A surface made of small residues and exposed backbone offers a binder little to grip, and the charged side chains around it are already well served by water. Such is the site considered here on a DUF4406 domain-containing protein from an uncultured Alistipes species: a loop with few large side chains, flanked by arginines and a lysine. Every structure and binding verdict below comes from computation, not experiment.

Target: MRPPKAMQRVFICSPYRAATKEDLARNIAYAKELTANAISEGSAPFTPHLYLPQVISDACATMRKTGINVGLRFLETCTEIYVGARYGITAGMREEIRHAKRCGLTVRYFDAGNI

Starting binder: NLEKEIDALMDELGEIMESVLNNPNIGEEDIKEAEKSMYKAADEVEKSSGLSSKIMKKIVKAYYADMREEYEIIKKEREKQ

The 81-residue minibinder meets the target with its first helix (positions 3 to 17) and third (55 to 73). It is the initial reference, the best design so far, on which each new design is built and judged. Swapped residues always belong to the binder, and the partners they touch to the target.

The first design combines I6→A, G14→Y, K58→Y and E70→Y. I6 rests on Y109, E70 pairs with R17 and R64, and G14 and K58 hardly reach the target. Computed binding goes down sharply. The binder shifts, Y70 lies against the arginines without balancing their charge, and A6 lets go of Y109. Both losses may contribute.

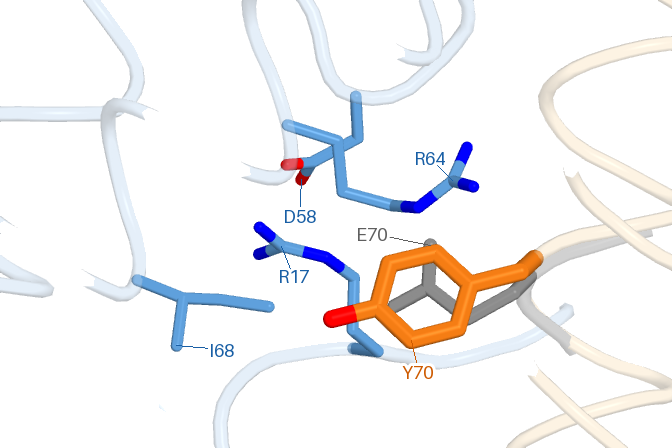
E70→Y near target R17, D58 and R64, with the old binder overlaid on the new pose (old side chain gray, new orange, target blue). These views use one predicted model apiece and draw its polar contacts as dashes; some don't hold up in repeat predictions, and the text doesn't count them.

Next come L2→F, D11→P, M17→R and E77→R. D11 pairs with R94 and M17 touches A91, while L2 and E77 contribute little. The predicted effect is strongly negative. F2 reaches Y109 and A112, but proline forfeits the salt bridge and probably distorts the first helix.

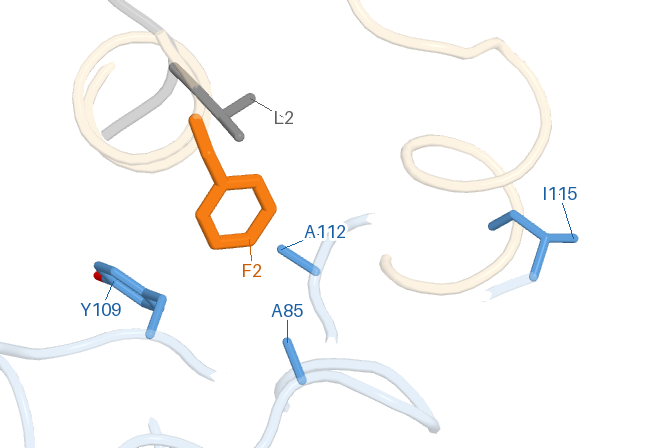
L2→F beside target Y109 and A112.

Another design carries L2→K, D66→P, E70→K and I73→V. L2 is free, I73 touches A61, both acids pair with R17, and D66 also hydrogen-bonds to the backbone of A91 and G92. It underperforms badly in silico, with no reliable binding mode. Likely causes are a helix-breaking proline and a lysine facing arginines.

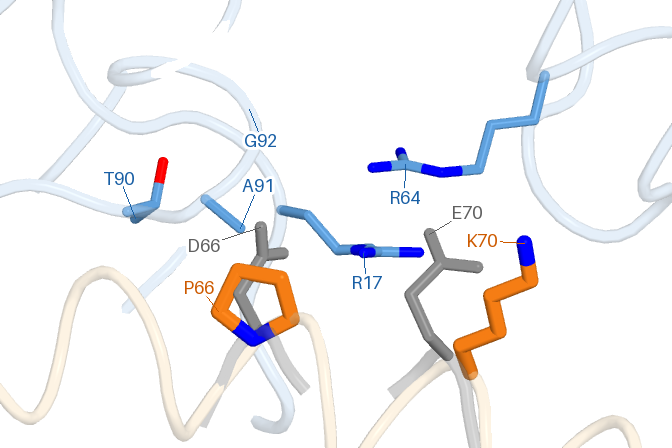
D66→P and E70→K near target R17, R64 and A91, overlaid on the earlier pose.

E3→Q, M10→T, G14→A and Y63→A alter the contact with Y109 (E3), a position skimming R94 (G14), and the packing around I89 to R94 (M10, Y63). Computed binding falls steeply, and the pose becomes uncertain. Shrinking both 10 and 63 plausibly hollows out the interface.

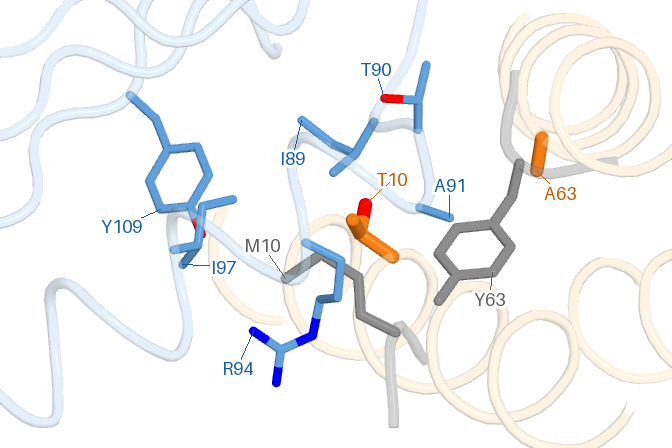
M10→T and Y63→A near target I89, A91 and R94.

D7→E, S53→R, Y63→F and E77→R follow. D7 pairs with K101, Y63 covers T90, A91 and R94, and the other two are peripheral. The predicted effect is large and negative. E7 and F63 keep their partners and add others, but binder D66 loses its salt bridge and I59 leaves I89. Added positive charge near a basic site may also hurt.

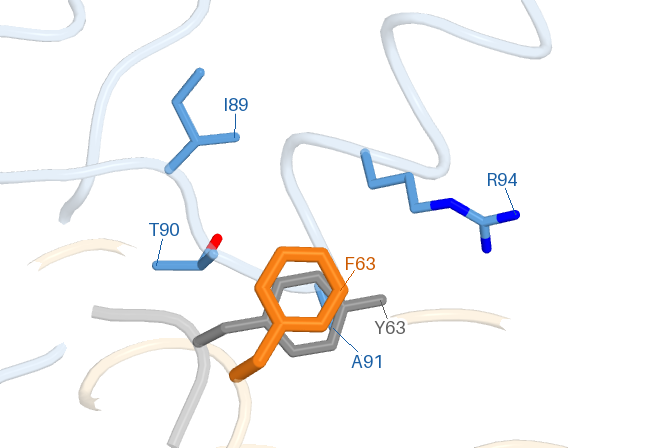
Y63→F against target I89, T90, A91 and R94.

In the design with M10→W, S53→N, I55→F and E69→Q, the outgoing M10 sits among I89, R94 and I97. I55 and, faintly, S53 touch A112, and E69 touches R17. Computed binding drops a long way, leaving no dependable pose. Tryptophan may be too bulky for position 10.

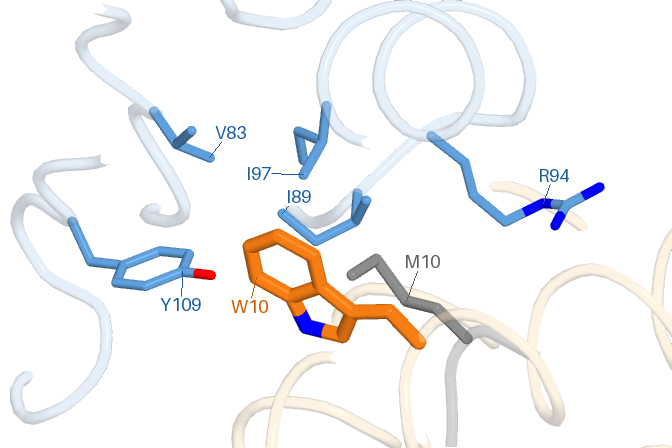
M10→W among target I89, R94 and I97.

K58→L, A62→N, Y63→F and E69→G all lie on the third helix. K58 grazes the loop, A62 rests on G88 and T90, Y63 on T90 to R94, and E69 on R17. This design underperforms by a wide margin in silico. N62 bonds to the Y87 backbone, but G69 makes no contact and binder D66 loses its salt bridge. Glycine may loosen the helix.

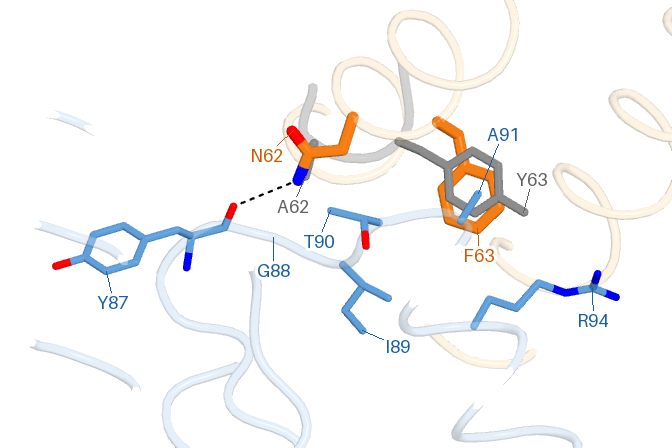
Y63→F and A62→N along target Y87 to A91.

D7→W, Y63→F, D66→K and I73→Y replace the partners of K101, T90, R17 and A61, respectively. The predicted effect is heavily negative, and no trustworthy pose emerges. Two salt bridges are given up, and K66 would probably repel R17.

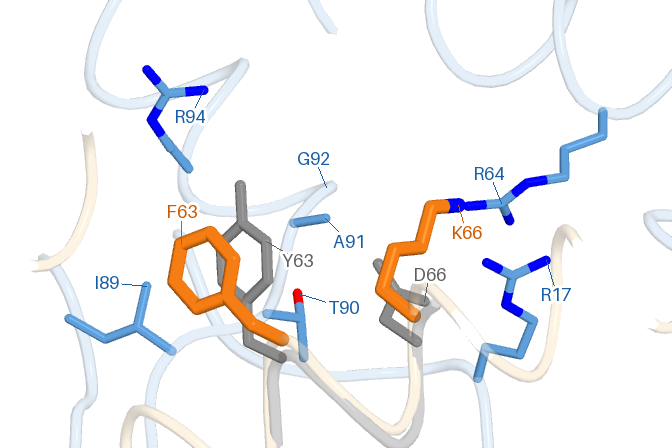
D66→K and Y63→F near target R17, A91 and R94, overlaid on the earlier pose.

The next swaps are L2→M, S53→H, I59→L and I73→A. I59 packs against I89 and I73 against A61, whereas L2 and S53 have little contact. Computed binding goes far down, with no well-defined complex. The contacts do not explain so large a response.

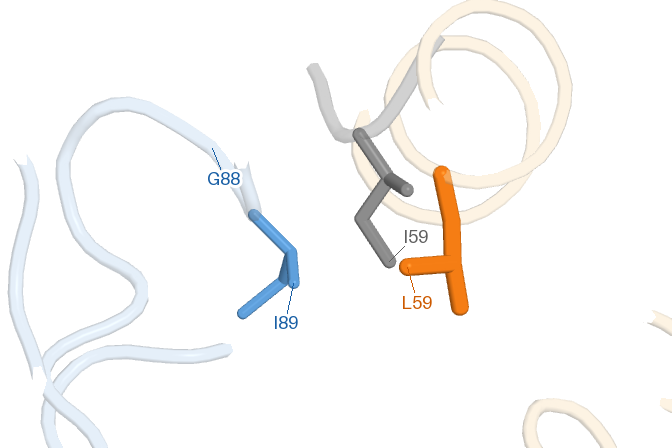
I59→L beside target G88 and I89.

M10→L, I55→F, K58→L and Y63→F revisit residues around the loop: M10 on I89, R94 and I97, I55 on A112, K58 just short of Y87, and Y63 on T90 to R94. The design outperforms the reference in silico and replaces it, so all four swaps carry forward. F55 spreads over A85, A112 and G113, L58 covers Y87 and G88, and L10 and F63 preserve most of the central packing. Broader nonpolar contact is the likely benefit, though no swap earns sole credit, and three of them also appear in poorer designs.

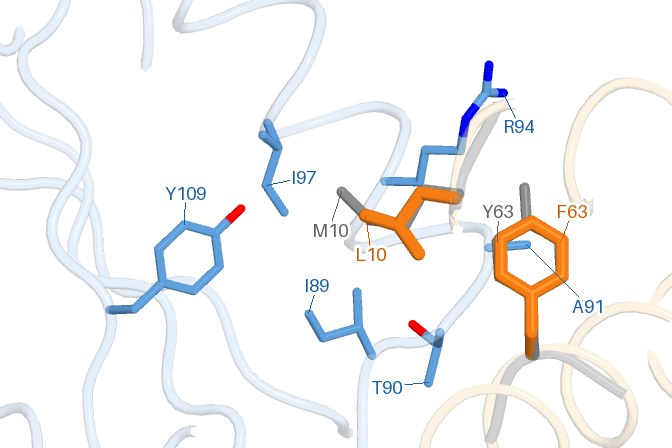
M10→L and Y63→F around target I89, A91 and R94.

On this background come I59→T, A62→N, E69→R and I73→D. The old residues simply lean on I89, G88 and T90, R17, and A61, respectively. The predicted effect is positive, and this design becomes the reference. T59 hydrogen-bonds to the I89 backbone, N62 to that of Y87 and I89, and D73 pairs with R64. Satisfying backbone groups that lose water on binding probably helps, enough to accommodate R69 beside the like-charged R17.

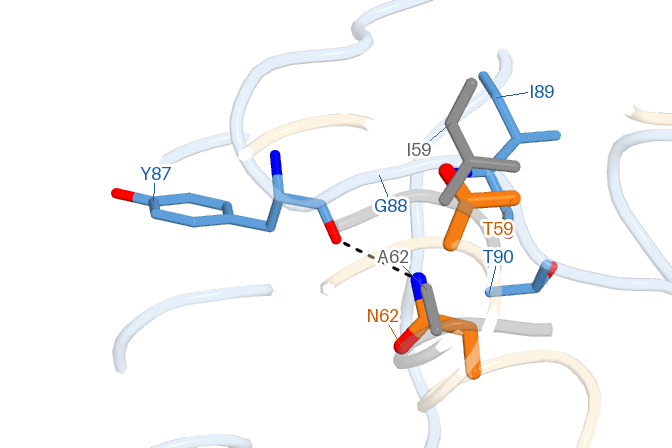
A62→N and I59→T along target Y87, G88, I89 and T90.

L10→Y, E18→P, F63→L and R69→N are tried together. L10 and F63 pack around R94, E18 pairs with it, and R69 lies by R17. Computed binding goes down steeply. Y10 finds backbone hydrogen bonds, but the binder moves, and P18 and L63 lose contact. The central packing seems sensitive to side-chain shape.

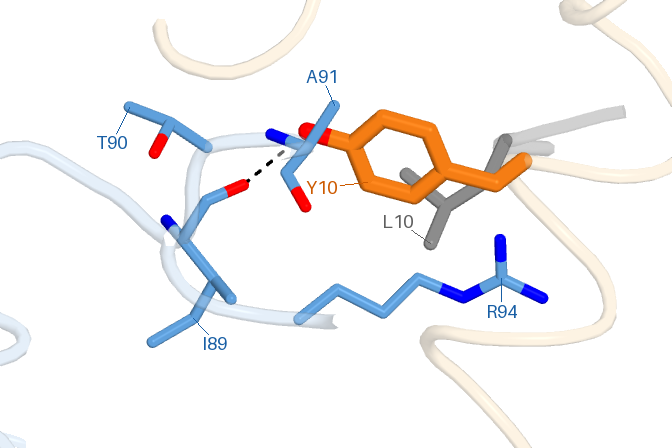
L10→Y near target I89, A91 and R94, with the old binder overlaid on the new pose.

D7→V, D11→K, L58→I and N62→M act on the salt bridges to K101 and R94, the packing on Y87, and N62's backbone bonds. The result underperforms greatly in silico. M62 touches P15, G88 and T90 without bonding, and the other three only brush the target. Nonpolar contact apparently cannot repay the lost polar pairings.

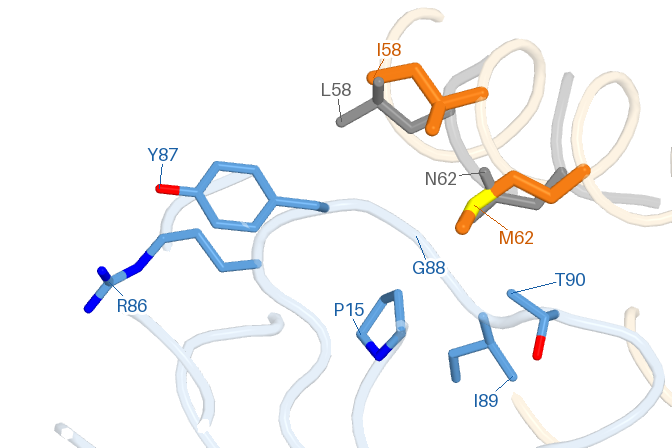
N62→M and L58→I near target P15, Y87, G88 and T90.

With L10→Y, G14→D, F55→V and L58→I, the residues replaced are those on I89 and R94 (L10), near R94 (G14), on A85, G88 and I89 (F55), and on Y87 (L58). The predicted effect is severely negative, and the pose is unresolved. Crowding at 10 and reduced coverage at 55 are plausible causes.

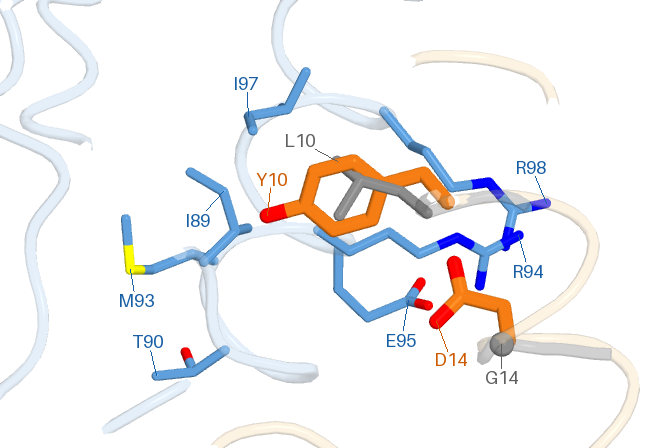
L10→Y and G14→D near target I89, R94 and E95, overlaid on the earlier pose.

Among K57→R, A65→G, R69→V and Y71→F, only position 69 has a partner, R17. Computed binding is essentially unchanged, and the reference stays. V69 still touches R17, suggesting that arginine is dispensable here.

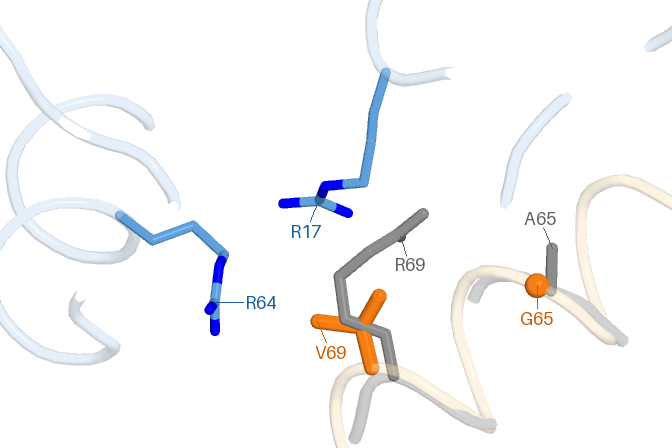
R69→V and A65→G near target R17 and R64.

D11→E, M17→V, E18→P and S52→E change two acids paired with R94, a methionine on A91, and a serine grazing N114. Computed binding goes down. E11 keeps its salt bridge and E52 reaches I115, but V17 and P18 lose their partners, which probably accounts for the decline.

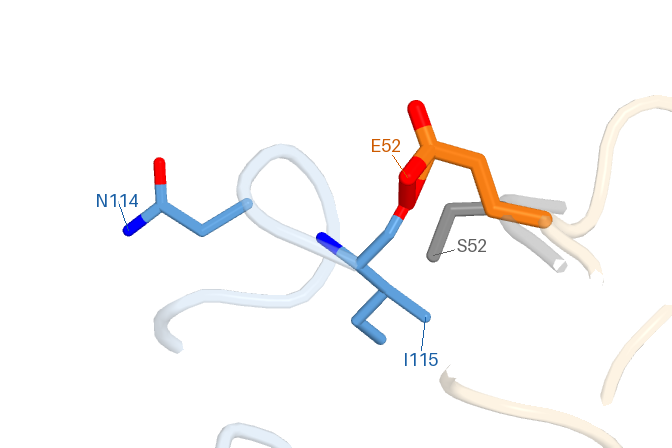
S52→E beside target N114 and I115.

M17→F, T59→Y, N62→Q and D66→L replace a contact with A91 and three residues hydrogen-bonded to the backbone of Y87, I89 and A91. In silico the design underperforms drastically, with no credible pose. Larger side chains likely cannot reproduce these short-range bonds.

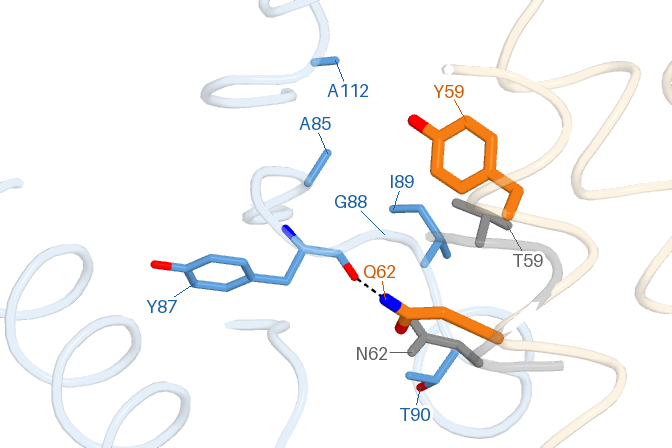
N62→Q and T59→Y along target Y87 to T90.

E3→A, S52→D, F55→W and R69→D involve the residues at K101 and Y109 (E3), near N114 (S52), over A85, G88 and I89 (F55), and beside R17 (R69). The predicted effect is about neutral, so the reference is retained. W55 bonds to the A85 backbone and D69 pairs with R17, but A3 gives up a salt bridge. Gains and losses may cancel.

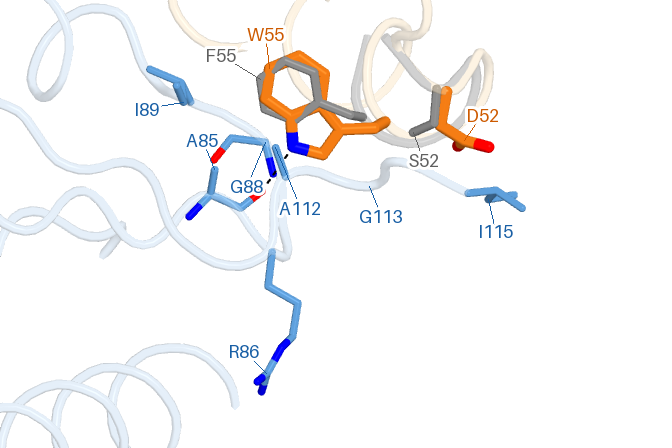
F55→W and S52→D near target A85, A112 and G113.

S37→D, F55→W, L58→Q and K80→A change two residues without partners, plus the ring over A85 and the leucine on Y87. Computed binding holds roughly level, and the swaps are not kept. W55 again bonds to A85 and Q58 still touches Y87, so both positions appear to allow some latitude.

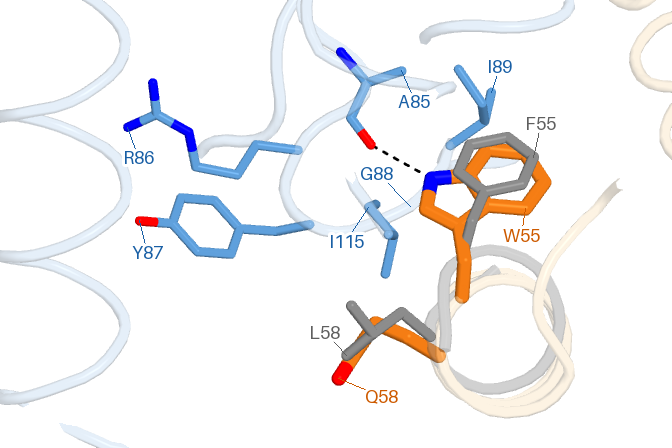
F55→W and L58→Q near target A85, Y87 and I89.

The best design overall therefore carries M10→L, I55→F, K58→L, I59→T, A62→N, Y63→F, E69→R and I73→D. Its modelled interface is confident, and its computed binding is far above that of the starting binder.

Final binder: NLEKEIDALLDELGEIMESVLNNPNIGEEDIKEAEKSMYKAADEVEKSSGLSSKFMKLTVKNFYADMRREYEDIKKEREKQ

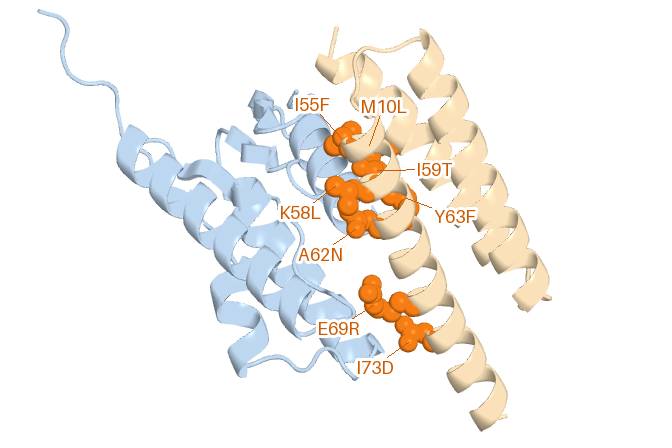
The final complex, with the target pale blue, the binder pale orange and changed side chains as orange spheres.

The predictions favor a binder that covers the target's loop with nonpolar groups while hydrogen-bonding to its backbone. The cover comes from a medium aliphatic residue at binder position 10, aromatic rings at 55 and 63, and leucine or glutamine at 58, with I6 and M17 packing at the margins. The bonds come from short polar side chains: T59, N62 and D66. Around these, acids at 7, 11, 18 and 73 meet the target's K101, R94 and R64, while 69 tolerates either charge or none. Because swaps come in groups, these preferences are inferences. The predictions argue against prolines in the contacting helices, large rings at 10, a smaller residue at 63, bulky replacements for the backbone-bonding residues, and lysines in place of the acids that face the target's arginines.